Q: An arginine on a target loop lies between a tryptophan and acidic side chains of an antibody Fv. The target is an AsnC/Lrp ligand-binding domain protein from Candidatus Heimdallarchaeota archaeon LC_3.

Target sequence: MAIIFVLIKCQTGFEKVVKSSIEKMARLVDRIDIVTGEYDLIVQLRAETSGELQRMVLGKLRNIPNIIQTVSLTVIET

Starting Fv: VH: QVQLVQSGAEVKKPGSSVKVSCKASGGNFDDYEYSWVRQAPGQGLEYLGWIFLFIDLTKYNEKFKGRVTITADKSTSTAYMELSSLRSEDTAVYYCARTDGSGSGSDKDAAYWGQGTMVTVSS VL: DVVMTQSPLSLPVTLGQPASISCRSSQSLRKVNDLIQLYWFQQRPGQSPRRLIYKVSYRDSGVPDRFSGSGSGTDFTLKISRVEAEDVGVYYCMQSDYDTDTFGQGTKLEIK

How should I read the comparisons?

A: Every structure and binding outcome here is computed, and none is measured. Numbering is sequential along each chain, making that arginine target R27. Each mutant is compared with the reference, the best design so far.

Q: What does light D101S do?

A: It scores about level with the reference, which stays. Serine replaces the salt bridge to target R27 with a hydrogen bond. Heavy Y47 and the light D99 backbone also gain hydrogen bonds to that arginine, which may compensate.

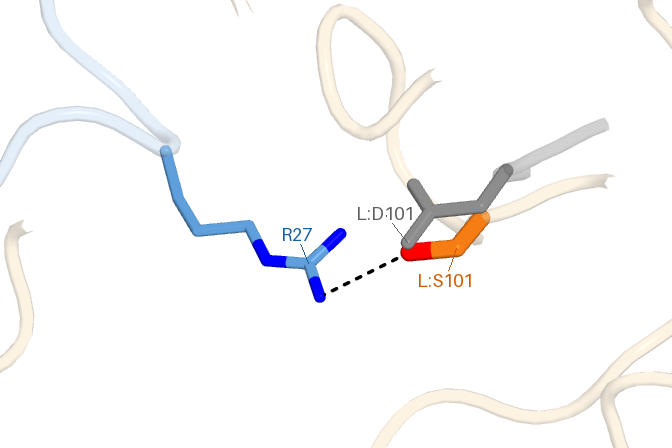
Light D101S beside target R27, with the old side chain gray, the new one orange and target residues blue. In every panel, a dashed line is a polar contact in that particular model; the discussion ignores those that don't recur across predictions.

Q: And heavy D100W?

A: Predicted affinity hardly moves, so it is not kept. The CDR-H3 aspartate has no lasting target contact, and the tryptophan rests against target K24 without evident benefit.

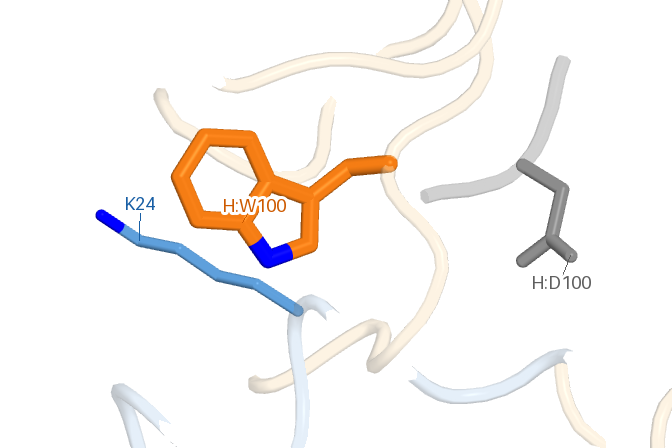
Heavy D100W near target K24, with the old binder overlaid on the new pose.

Q: How does light K31Q fare?

A: It scores below the reference. This CDR-L1 lysine hydrogen-bonds to the backbone of target A26, R27 and V29 and forms a salt bridge with target D30. Glutamine keeps none of this, the pose shifts, and light V32 loses its backbone pairing with target D30. The lysine appears to anchor this particular pose.

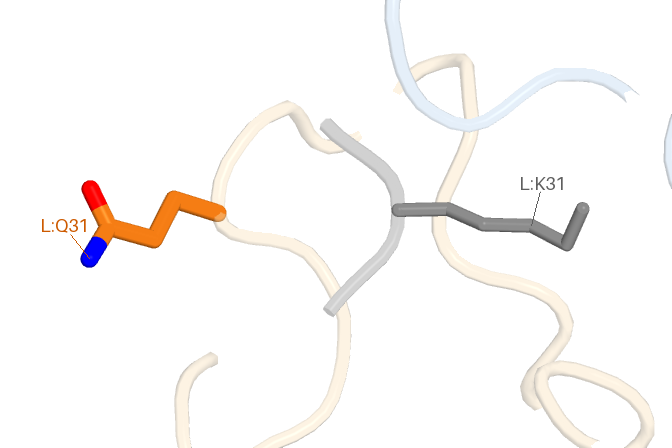
Light K31Q, with the old binder overlaid on the new pose.

Q: What about heavy G101H?

A: Predicted affinity rises, and this mutant becomes the reference. Where glycine makes no stable contact, histidine packs against target K24 and A26. Giving CDR-H3 a ring to cover the end of the target helix plausibly outweighs the loss of heavy S102 packing on target K24.

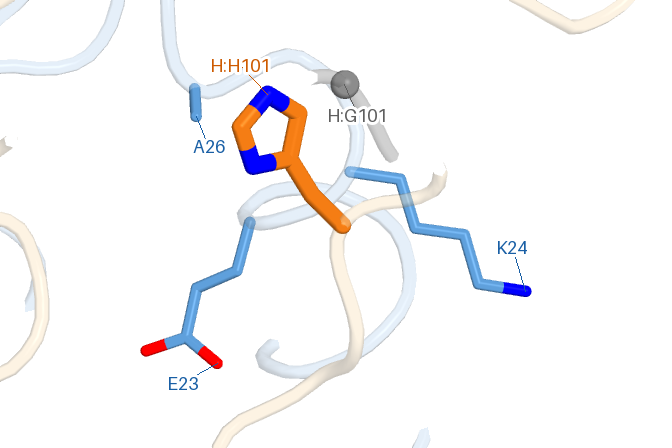
Heavy G101H near target E23, K24 and A26, with the old binder overlaid on the new pose.

Q: Suppose light S96G comes with light D101Q?

A: The calculation disfavors the pair. Light G96 gains a backbone hydrogen bond to target R27, which serine only grazes, while light Q101 packs on that arginine without the salt bridge. Lost charge alone is a doubtful explanation, since light D101S is tolerated.

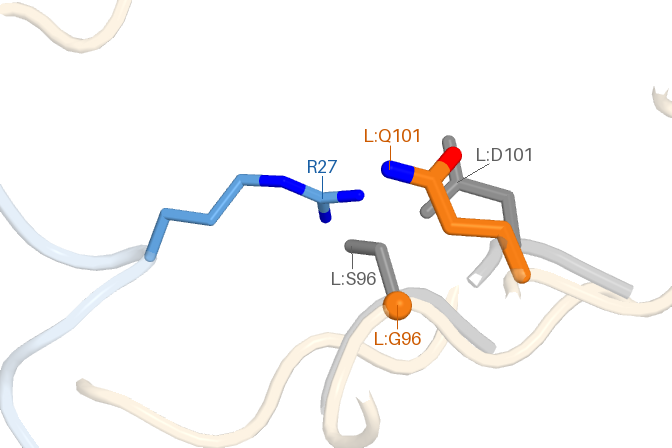
Light S96G and D101Q around target R27.

Q: And heavy H101A with light S96T?

A: Together they are predicted to impair binding. Alanine gives up the histidine's packing on target K24 and scarcely reaches target A26, while threonine, like serine, only brushes target R27. The missing ring is the likelier cause, though neither substitution is isolated.

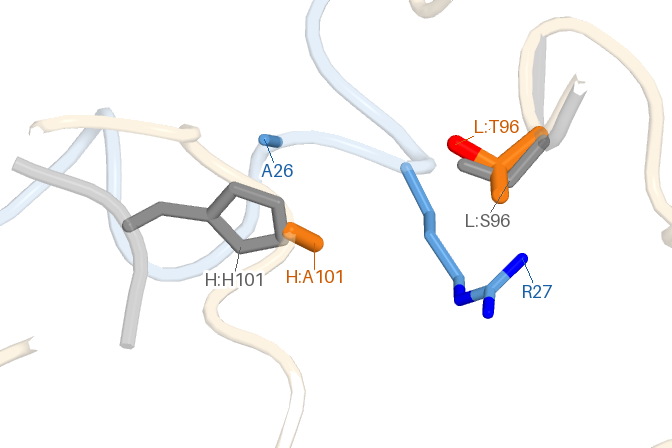
Heavy H101A and light S96T near target A26 and R27, with the old binder overlaid on the new pose.

Q: What happens with heavy D56T?

A: Predicted affinity falls. Aspartate only skims target R55 and threonine has no steady partner, so direct contacts explain little. The effect may run through CDR-H2 neighbors: heavy F54 loses its backbone hydrogen bond to target K60, and heavy I55 its packing on target L28.

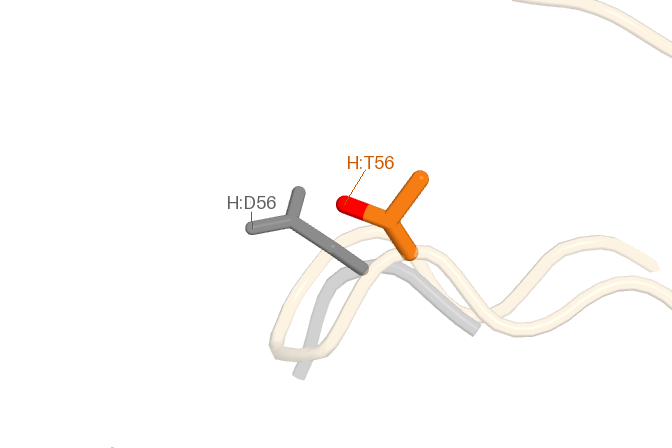
Close-up of heavy D56T.

Q: How about light R30E?

A: It scores below the reference. The arginine forms a salt bridge with target D30 and lies against target R46 despite their like charges. Glutamate might seem a better partner for target R46, but engages neither residue. The salt bridge from light K31 to target D30 also disappears.

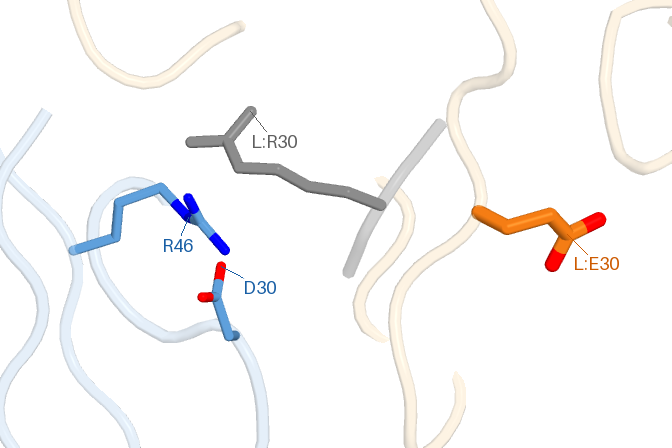
Light R30E near target D30 and R46.

Q: What does light D101R give?

A: Predicted affinity falls sharply. The aspartate pairs with target R27, so an arginine here would probably repel it. The mutant has no reliably modelled pose, leaving its contacts unknown.

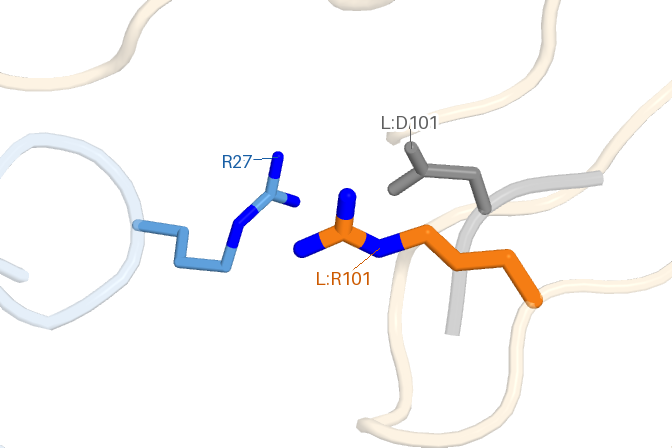
Light D101R with target R27.

Q: And light R30E together with light L35I?

A: The pair is strongly disfavored. The arginine's contacts vanish again, and whereas leucine nestles against target E23, V29, D30 and R31, isoleucine holds no steady contact. The drop exceeds that of light R30E alone, suggesting that isoleucine's branch near the backbone fits poorly, at least in this combination.

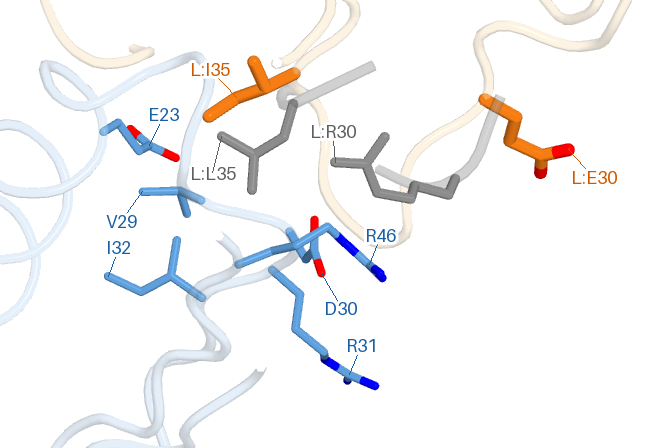
Light R30E and L35I near target E23, V29, D30, R31, I32 and R46.

Q: How does light Q37W compare?

A: It scores about the same and is not carried forward. Glutamine hardly reaches target A26, whereas tryptophan covers target A26 and R27. The pose shifts, bringing light R30 onto the backbone of target R27 and V29 but taking heavy H101 off target K24. Gains and losses may cancel.

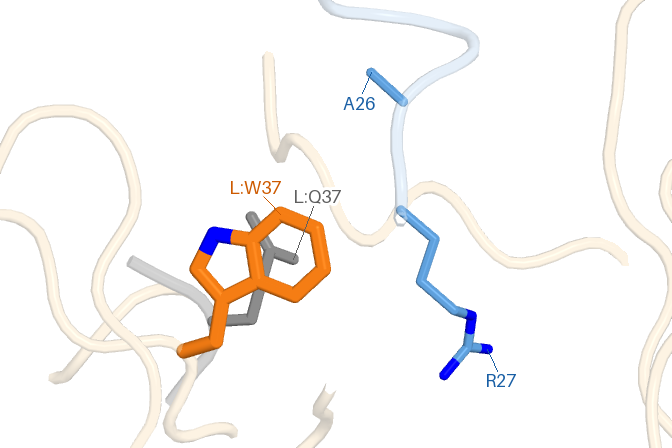
Light Q37W beside target A26 and R27.

Q: What about heavy W50D?

A: It scores far below the reference. Tryptophan packs against target R27, and aspartate forms a salt bridge with it instead, while heavy H101 loses its packing on target K24. With acidic partners already nearby, the arginine seems to benefit more from a broad aromatic surface than from another charge.

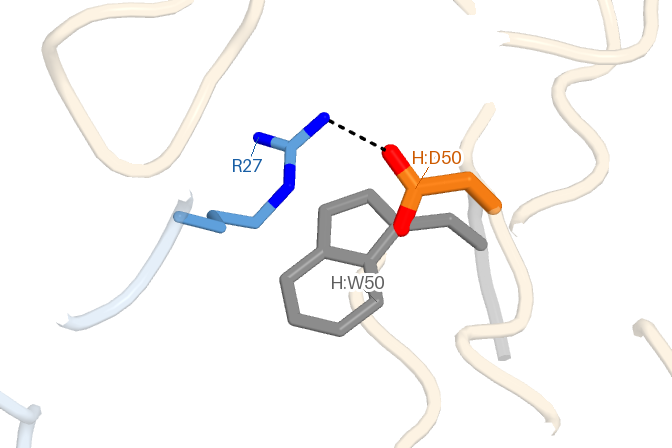
Heavy W50D beside target R27.

Q: And heavy L57E with heavy G103L?

A: They are predicted to impair binding severely. Heavy L57 packs on target E52, and glutamate puts a like charge there, although it gains a salt bridge to target R55. Heavy L103 presses on target E23 and A26, where glycine only grazes target S20 and E23. Repulsion, crowding or both could be responsible.

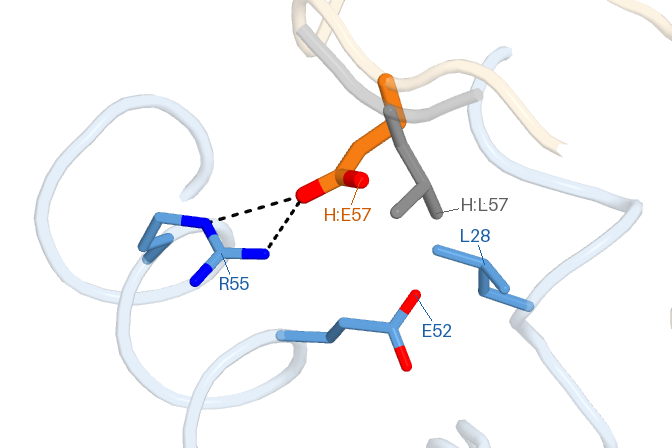
Heavy L57E near target L28, E52 and R55.

Q: What of heavy G103S with light K31E?

A: The calculation favors this mutant, and it becomes the reference. Serine adds a hydrogen bond to target E23. Glutamate surrenders the lysine's bonds and only brushes target D30, but the pose shifts and light R30 takes over binding the target loop's backbone. Heavy H101 loses its packing on target K24 and A26. The handover to light R30 may explain why losing the lysine is tolerated here, unlike in light K31Q, though neither substitution can be credited alone.

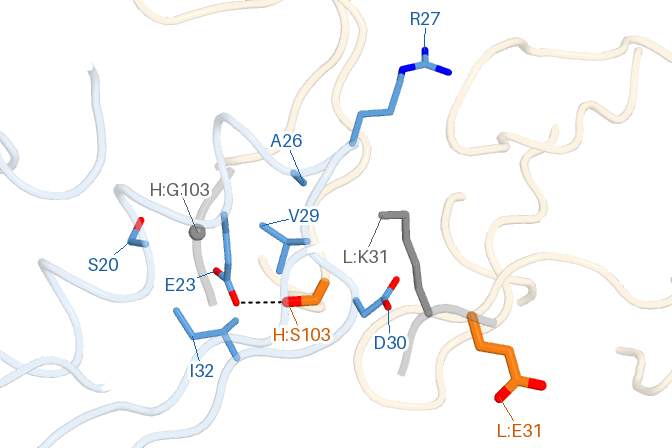
Heavy G103S and light K31E near target S20, E23, A26, R27, V29, D30 and I32.

Q: What does light R30L do?

A: Predicted affinity falls steeply. In this reference, the arginine hydrogen-bonds to the backbone of target A26, R27 and V29. Leucine's side chain cannot donate such bonds and makes only glancing contact with target R27 and D30, so CDR-L1 probably loses its anchor.

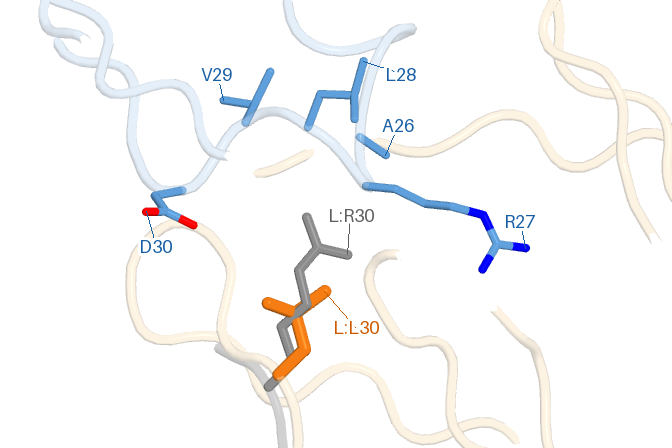
Light R30L beside target A26, R27, L28, V29 and D30.

Q: And heavy F52V?

A: It is predicted to improve binding and becomes the reference. Phenylalanine packs on target M25, while valine meets both M25 and A26. Heavy D31 gains a salt bridge to target K24, and heavy F54 also packs there. The smaller side chain may let the heavy chain settle closer.

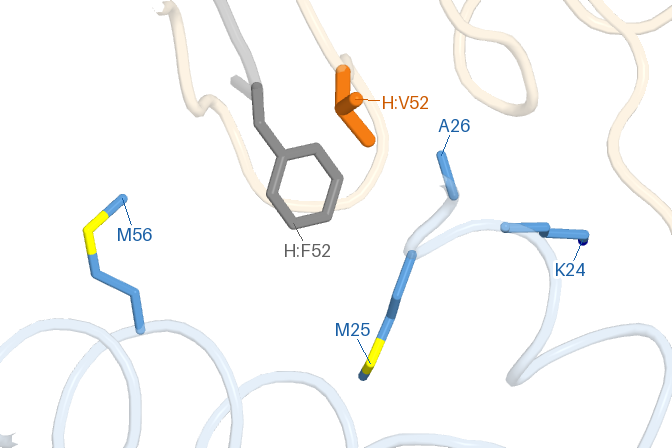
Heavy F52V near target K24, M25, A26 and M56.

Q: Which design is best overall?

A: The one carrying heavy F52V, G101H and G103S with light K31E, which scores far above the start and has a confidently predicted interface.

Its sequence: VH: QVQLVQSGAEVKKPGSSVKVSCKASGGNFDDYEYSWVRQAPGQGLEYLGWIVLFIDLTKYNEKFKGRVTITADKSTSTAYMELSSLRSEDTAVYYCARTDHSSSGSDKDAAYWGQGTMVTVSS VL: DVVMTQSPLSLPVTLGQPASISCRSSQSLREVNDLIQLYWFQQRPGQSPRRLIYKVSYRDSGVPDRFSGSGSGTDFTLKISRVEAEDVGVYYCMQSDYDTDTFGQGTKLEIK

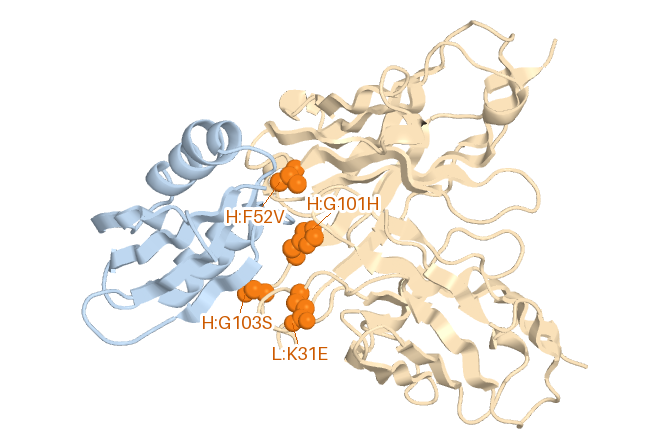
The whole final complex, with the target pale blue, the binder pale orange and side chains that differ from the start as orange spheres.

Q: What does this target want from a binder?

A: The predictions favor enclosing target R27 with an aromatic face at heavy W50 and acidic partners at heavy E33 and light D101, where serine also serves. They favor a long, basic hydrogen-bond donor against the target loop's backbone: light K31 in the starting pose, light R30 in the final one.

Along target E23 to A26, the preferred design has compact heavy V52, a ring at heavy H101 and small, polar heavy S103. Hydrophobic heavy F54, I55 and L57 cover target M25, L28, M56 and I64. Heavy K59 pairs with target E48 and E52, and light Y98 packs nearby, although no mutant probes either binder residue.

The calculation disfavors a positive charge at light 101, aspartate at heavy 50, threonine at heavy 56, and removing the CDR-L1 donor without a replacement. Glutamate at heavy 57, leucine at heavy 103 and isoleucine at light 35 are also suspect, though only from paired substitutions.